# A helical minibinder against an ERCC4 domain-containing protein

The binder covers a long helix near the C terminus of an ERCC4 domain-containing protein from Lentisphaerae bacterium RIFOXYB12_FULL_65_16. Its footprint extends onto the target's tail at one end, and onto a loop and the N-terminal strand at the other. All structures and binding effects described here are computed, not measured.

Target sequence: MIVLIDNREQAPFTFARWPNIEVKPATLFSGDYSLPGLERSIALERKSLADLVTCLASERDRFEHELSRLAGLDFAAVLVEGDFRDLAAGHYRSKLNPRAAVASVAAFSVRHVPILFGGDRDGAELLCVELLAKYATNLVRRYGAAVQAVNRTPADTITATPANAG

Starting design, an 82-residue binder with two helices facing the target: SEKVKRQALGLIAEIEAIIANAEALLKILRARLKALQDAGDKSDAGKAEIAETKGQIGAVEDQYRAAVSLHKKLKNFEKVFQ

Backbone model:
Amino acid sequence: MIVLIDNREQAPFTFARWPNIEVKPATLFSGDYSLPGLERSIALERKSLADLVTCLASERDRFEHELSRLAGLDFAAVLVEGDFRDLAAGHYRSKLNPRAAVASVAAFSVRHVPILFGGDRDGAELLCVELLAKYATNLVRRYGAAVQAVNRTPADTITATPANAG
Amino acid sequence: SEKVKRQALGLIAEIEAIIANAEALLKILRARLKALQDAGDKSDAGKAEIAETKGQIGAVEDQYRAAVSLHKKLKNFEKVFQ
Repeated sequence: MIVLIDNREQAPFTFARWPNIEVKPATLFSGDYSLPGLERSIALERKSLADLVTCLASERDRFEHELSRLAGLDFAAVLVEGDFRDLAAGHYRSKLNPRAAVASVAAFSVRHVPILFGGDRDGAELLCVELLAKYATNLVRRYGAAVQAVNRTPADTITATPANAG
Repeated sequence: SEKVKRQALGLIAEIEAIIANAEALLKILRARLKALQDAGDKSDAGKAEIAETKGQIGAVEDQYRAAVSLHKKLKNFEKVFQ
């Protein structure tokens, strides 16, 4: 599987645990990670816990605009390199109230795209790989259904009819 | 993974067969329509055969366009895999 990494990604995953993954640089409209040919269909955004907290506090309007762009894709998500329990307990360098942080994550997830917590960087990388792989699996299933629908049209029915003997 | 890649390749083969079948059938149906029109039978039966053949051509043309569009999507999807 080839994974596209946006040129602006400053701390890219290496995917070292997956020798079958090949990475390629790309300029993505939204997000940090995508798949070749599907740049406008799936994107995943990586954030450290600290970056997320900044986005929920001082950069809130910019973050919501970013999430709105991601929500325009077929599937998108934010992958957090941190534990949800640390967010909920206020274990971060900010005055942001932990209850407000949790409420904001919930509100943004409902309004825009899911914000998923990987627990740490390795867990966020695992989520990245799994989401890209499952998206590809589901897309080929959708294409399979579409092929079946096209196959049920008159060309197959007409060609299956024996030529008139008369 | 390898399973998804094989599924995509299988679907490409299926859609290419559908395209080829539709192209061959369109040639047959268009030749039939020309023969019916050249025969000039203006009876109700003759008019009905022309209308039926035109309907069949339209239906196969719709399938052809959908199949070509889907073929492009499947070929694009192949880019995901090595």

Each trial makes two substitutions in the working design, the best so far, and is compared with it.

## Along the target helix

Trial 1 combines E14R and L70Y, and predicted binding is far weaker. In the starting design, binder Glu14 only grazes target Val147, while binder Leu70 rests against the target's Tyr143, Ala146 and Val147. The variant cannot be placed reliably. Tyrosine may be too bulky for the leucine's site, though the charge reversal could also contribute.

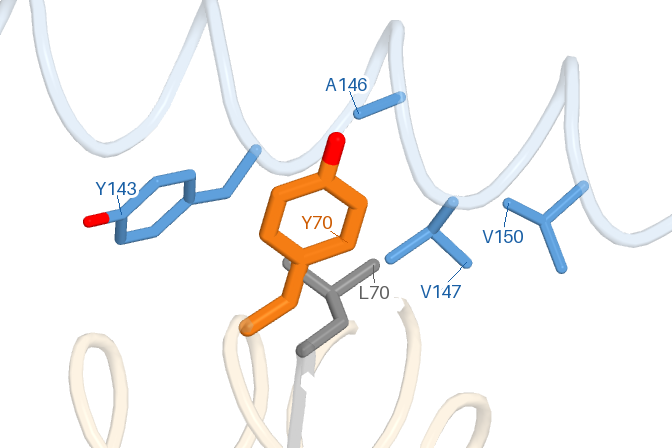
L70Y beside target Tyr143, Ala146, Val147 and Val150, with the old side chain gray, the new one orange and target residues blue. Dashes in these pictures mark polar contacts in a single prediction; only those that persist from model to model count as bonds in the text.

In trial 2, V4T with E14Q scores far below the working design. Binder Val4 normally lies against target Thr137 and Val140, and threonine puts a hydroxyl into that largely nonpolar contact. Glutamine removes the charge next to target Val147. With no dependable model of the complex, either change could be responsible.

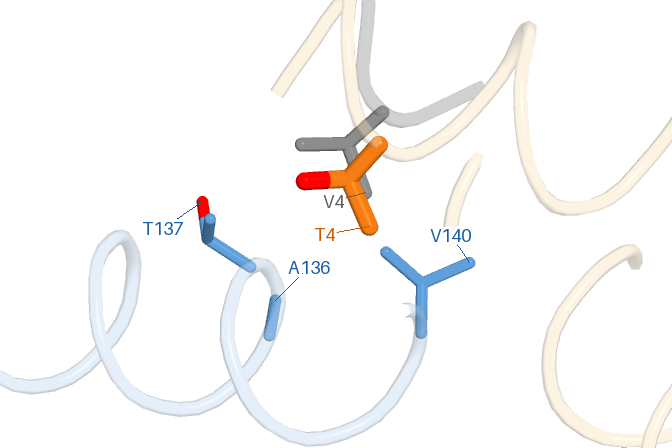
V4T, overlaid on the earlier pose, near target Ala136, Thr137 and Val140.

Trial 3 brings I18L and F81Y, a pair strongly disfavored by the calculation. Binder Ile18 leans on target Asn151, while binder Phe81 has no lasting contact. Both substitutions are conservative, yet no clear binding mode emerges, and the old contacts do not explain why.

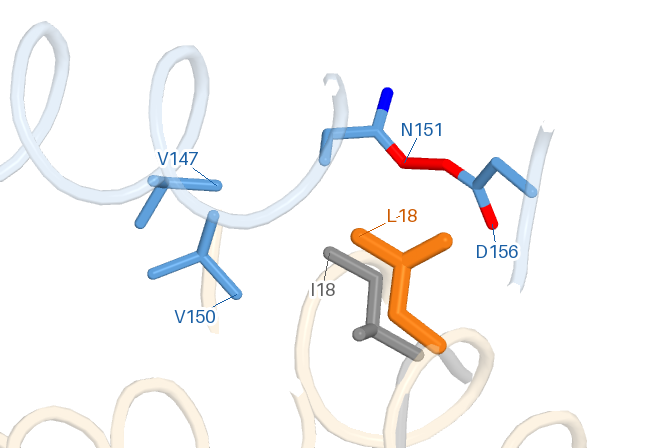
I18L, overlaid on the earlier pose, near target Val147, Val150, Asn151 and Asp156.

## Where the helix meets the tail

Trial 4 pairs E14Q with N21K and is predicted to boost binding. Binder Gln14 brushes target Gln148 as well as Val147. Binder Lys21 forms a salt bridge with target Asp156, where asparagine had no stable partner. The bridge is an appealing explanation, but its effect is not isolated. Both substitutions enter the working design, and the tolerance of Gln14 points to V4T as the likelier problem in trial 2.

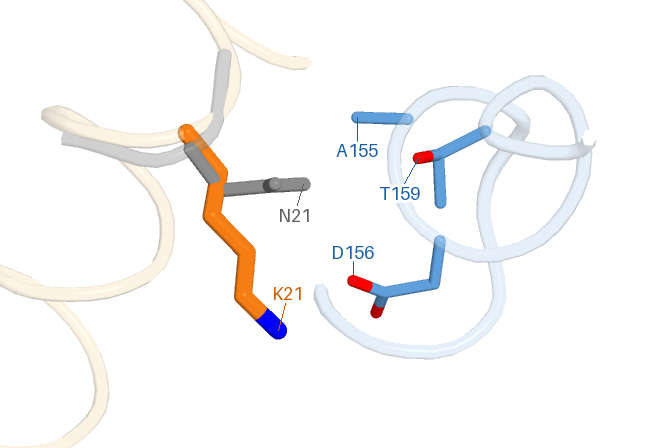
N21K near target Ala155, Asp156 and Thr159.

With Q56E and A67F, trial 5 is expected to be a much weaker binder. Binder Gln56 lies against target Ile158, and binder Ala67 just reaches target Val150. The variant has no trustworthy pose. A charge beside the isoleucine could be costly, as could a phenyl ring where there may be room only for a methyl group.

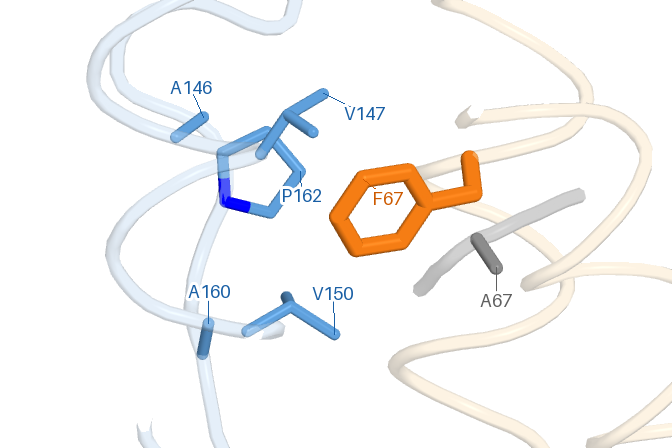
A67F among target Ala146, Val147, Val150, Ala160 and Pro162.

Trial 6, L25V with F81A, is predicted to diminish binding sharply. In the working design, binder Leu25 meets target Ala155 and Ile158, and binder Phe81 now contacts target Met1. Shortening both plausibly strips nonpolar contact from the two ends of the interface, although the variant's placement is too uncertain to show this.

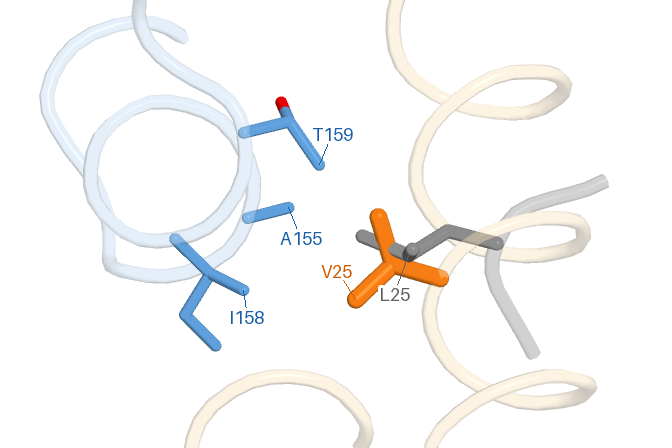
L25V near target Ala155, Ile158 and Thr159.

## The hydrophobic patch around Tyr143

For L11W and F77R in trial 7, predicted binding falls steeply. Binder Leu11 covers target Tyr143, Gly144 and Val147, while binder Phe77 nestles among target Leu38, Ala136, Leu139, Val140 and Tyr143. No convincing complex results. Tryptophan may crowd the helix surface, and arginine would bring a charge into a greasy pocket.

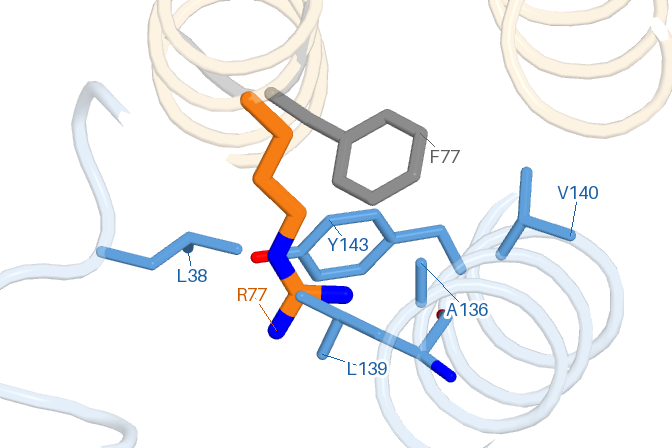
F77R, overlaid on the earlier pose, among target Leu38, Ala136, Leu139, Val140 and Tyr143.

Trial 8 introduces L70W and K73F, and the calculation disfavors it heavily. The binder's Leu70 and Lys73 both contact target Tyr143, and the variant finds no well-defined position. Two large rings may overfill this space, echoing the tyrosine at binder position 70 in trial 1.

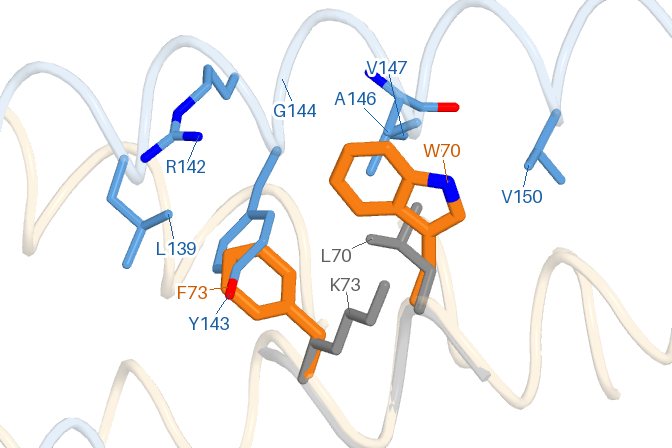
L70W and K73F, overlaid on the earlier pose, around target Leu139, Arg142, Tyr143, Ala146 and Val147.

The V60I and F77Y variant of trial 9 also scores far below the working design, with its pose unresolved. Isoleucine adds a carbon where binder Val60 meets target Ala155. Tyrosine adds a hydroxyl to binder Phe77, which its nonpolar pocket may accommodate poorly. Either addition could spoil a close fit.

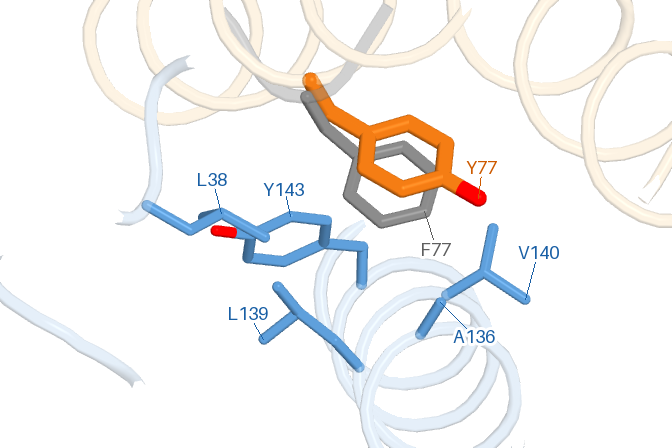
F77Y, overlaid on the earlier pose, among target Leu38, Ala136, Leu139, Val140 and Tyr143.

Trial 10 combines A8L with K21N and is favored by the calculation. Binder Leu8 only skims target Val140, as alanine did, and restoring binder Asn21 removes the salt bridge to target Asp156. Elsewhere, binder Val80 gains contact with target Pro36, and binder Asn76 loses its hydrogen bond to the backbone of target Gly37. These shifts do not clearly explain the gain, but the bridge appears dispensable. Both substitutions are kept.

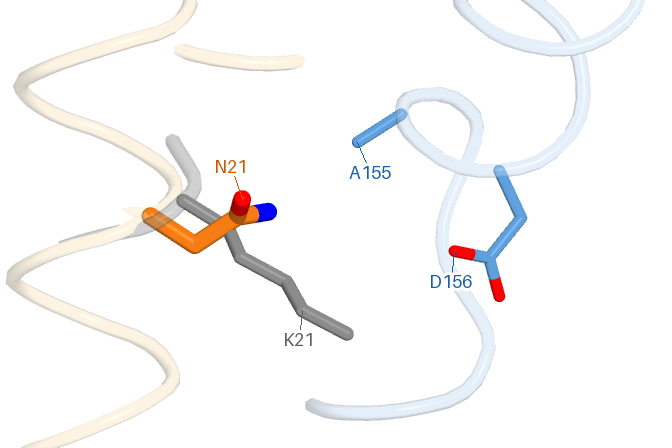
K21N near target Ala155 and Asp156.

In trial 11, K73P and F77L give weaker predicted binding. Binder Pro73 still contacts target Tyr143, though proline tends to distort a helix. Binder Leu77 keeps target Leu139, Val140 and Tyr143 but no longer reaches Leu38 or Ala136. The binder's Leu11 and Leu70 also lose Tyr143, and its Val80 loses Pro36. Binder Ile15 picks up target Val147 and the Asn76 hydrogen bond returns, but these apparently fail to offset the looser core.

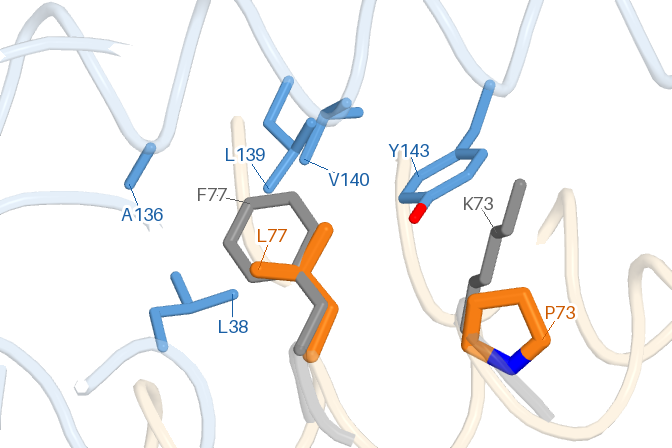
F77L and K73P near target Leu38, Ala136, Leu139, Val140 and Tyr143.

Trial 12, with L11A and L70G, is expected to bind far more weakly, and the model cannot settle on a complex. The two binder leucines normally share target Tyr143 and Val147. Truncating them removes much of that nonpolar cover, and glycine may also destabilize the binder's second helix.

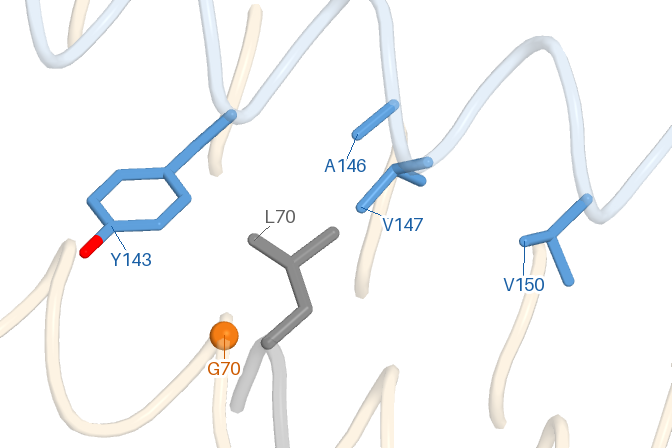
L70G opposite target Tyr143, Ala146, Val147 and Val150.

## The strand, the loop and the margins

Trial 13 pairs L70Y with V80I, and predicted binding is again much weaker, without a credible pose. Binder Val80 normally makes a backbone hydrogen bond with target Ile2 and fits against target Leu35, Pro36 and Leu38. Isoleucine might crowd that corner. However, L70Y has now accompanied two large losses, which casts suspicion on a ring replacing the leucine next to target Tyr143.

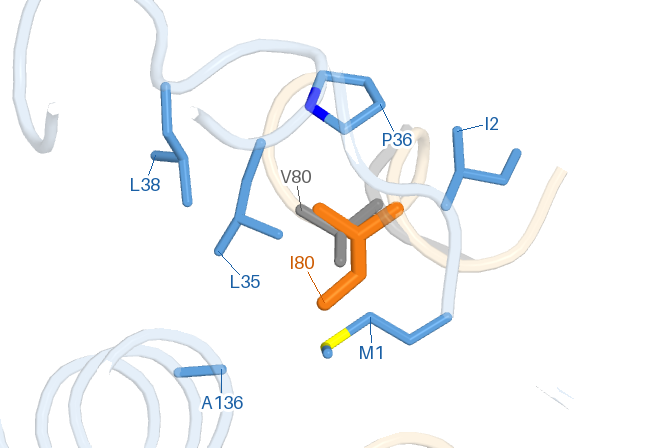
V80I among target Met1, Ile2, Leu35, Pro36, Leu38 and Ala136.

S1D with K73R, in trial 14, scores below the working design. Binder Asp1 loses the faint contact serine had with target Met1, while binder Arg73 lies against target Tyr143 as lysine did. Such small differences leave the decline unexplained.

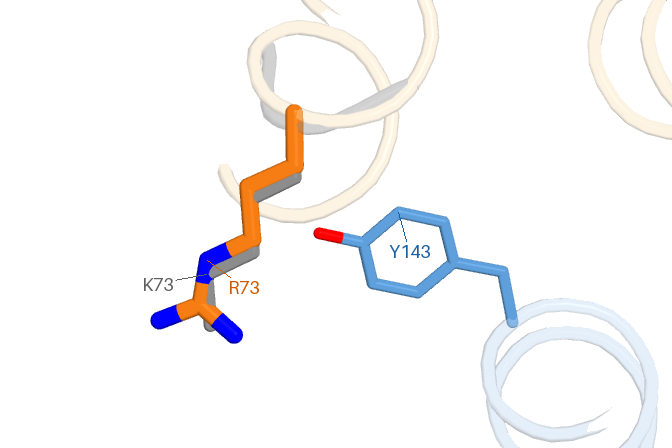
K73R beside target Tyr143.

Trial 15 makes E52L and Y64H, and predicted binding is stronger. Neither binder position holds a persistent target contact before or after. The benefit may be indirect, perhaps through helix stability or overall charge, but the contacts cannot say. Both substitutions join the working design.

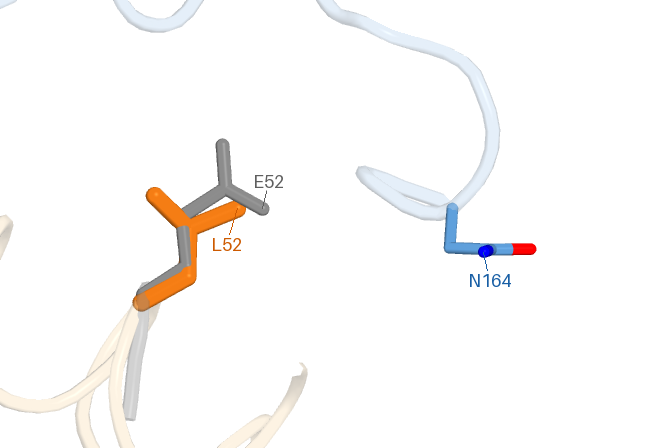
E52L with target Asn164.

Trial 16 combines N21K with G58K and is disfavored by the calculation. Binder Lys21 restores the salt bridge to target Asp156, while binder position 58 stays clear of the target as either glycine or lysine. G58K could be the liability, but alongside trial 10 this suggests the bridge is no dependable source of predicted affinity.

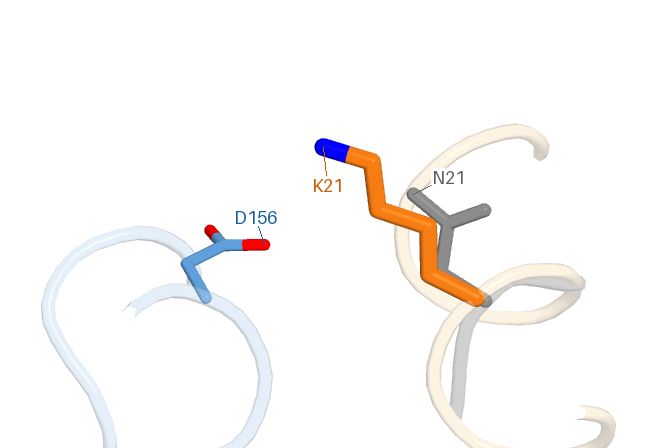
N21K beside target Asp156.

## What this surface asks of a binder

The best design comes from trial 15 and carries A8L, E14Q, E52L and Y64H. It is expected to be a much stronger binder than the starting design, and its interface is modelled with confidence.

Final sequence: SEKVKRQLLGLIAQIEAIIANAEALLKILRARLKALQDAGDKSDAGKAEIALTKGQIGAVEDQHRAAVSLHKKLKNFEKVFQ

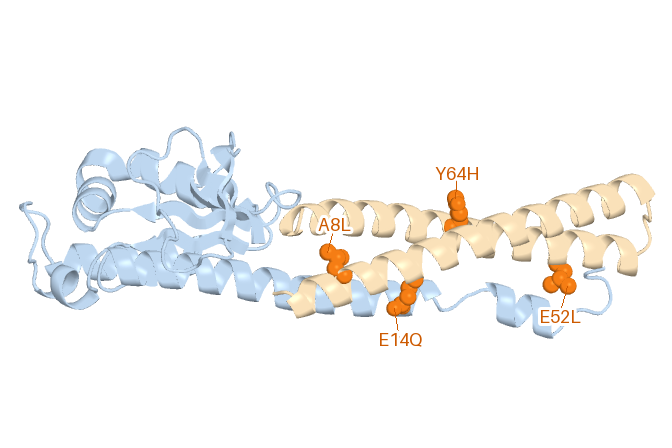
The final complex, with the target pale blue, the binder pale orange and side chains that differ from the start as orange spheres.

The predictions favor a closely fitted nonpolar core. Binder Phe77 fills the pocket between target Leu38 and the long helix, and the binder's Leu11, Leu70, Leu74 and the aliphatic stem of Lys73 surround target Tyr143. Binder Val4 covers target Thr137 and Val140, while binder Ile18 meets target Asn151.

At one end, binder Val80 combines a compact hydrophobic side chain with a backbone hydrogen bond to target Ile2. At the other, binder Leu25 and Gln56 contact target Ile158, and binder Gln63 hydrogen-bonds to target Thr153 and the backbone of Val150.

Although paired substitutions leave individual effects uncertain, the calculations argue against enlarging or truncating Leu11 and Leu70, replacing Phe77 with a smaller or more polar residue, putting proline at binder position 73, or relying on a salt bridge to target Asp156. They favor preserving the core and varying its margins, where all the retained substitutions make little or no target contact.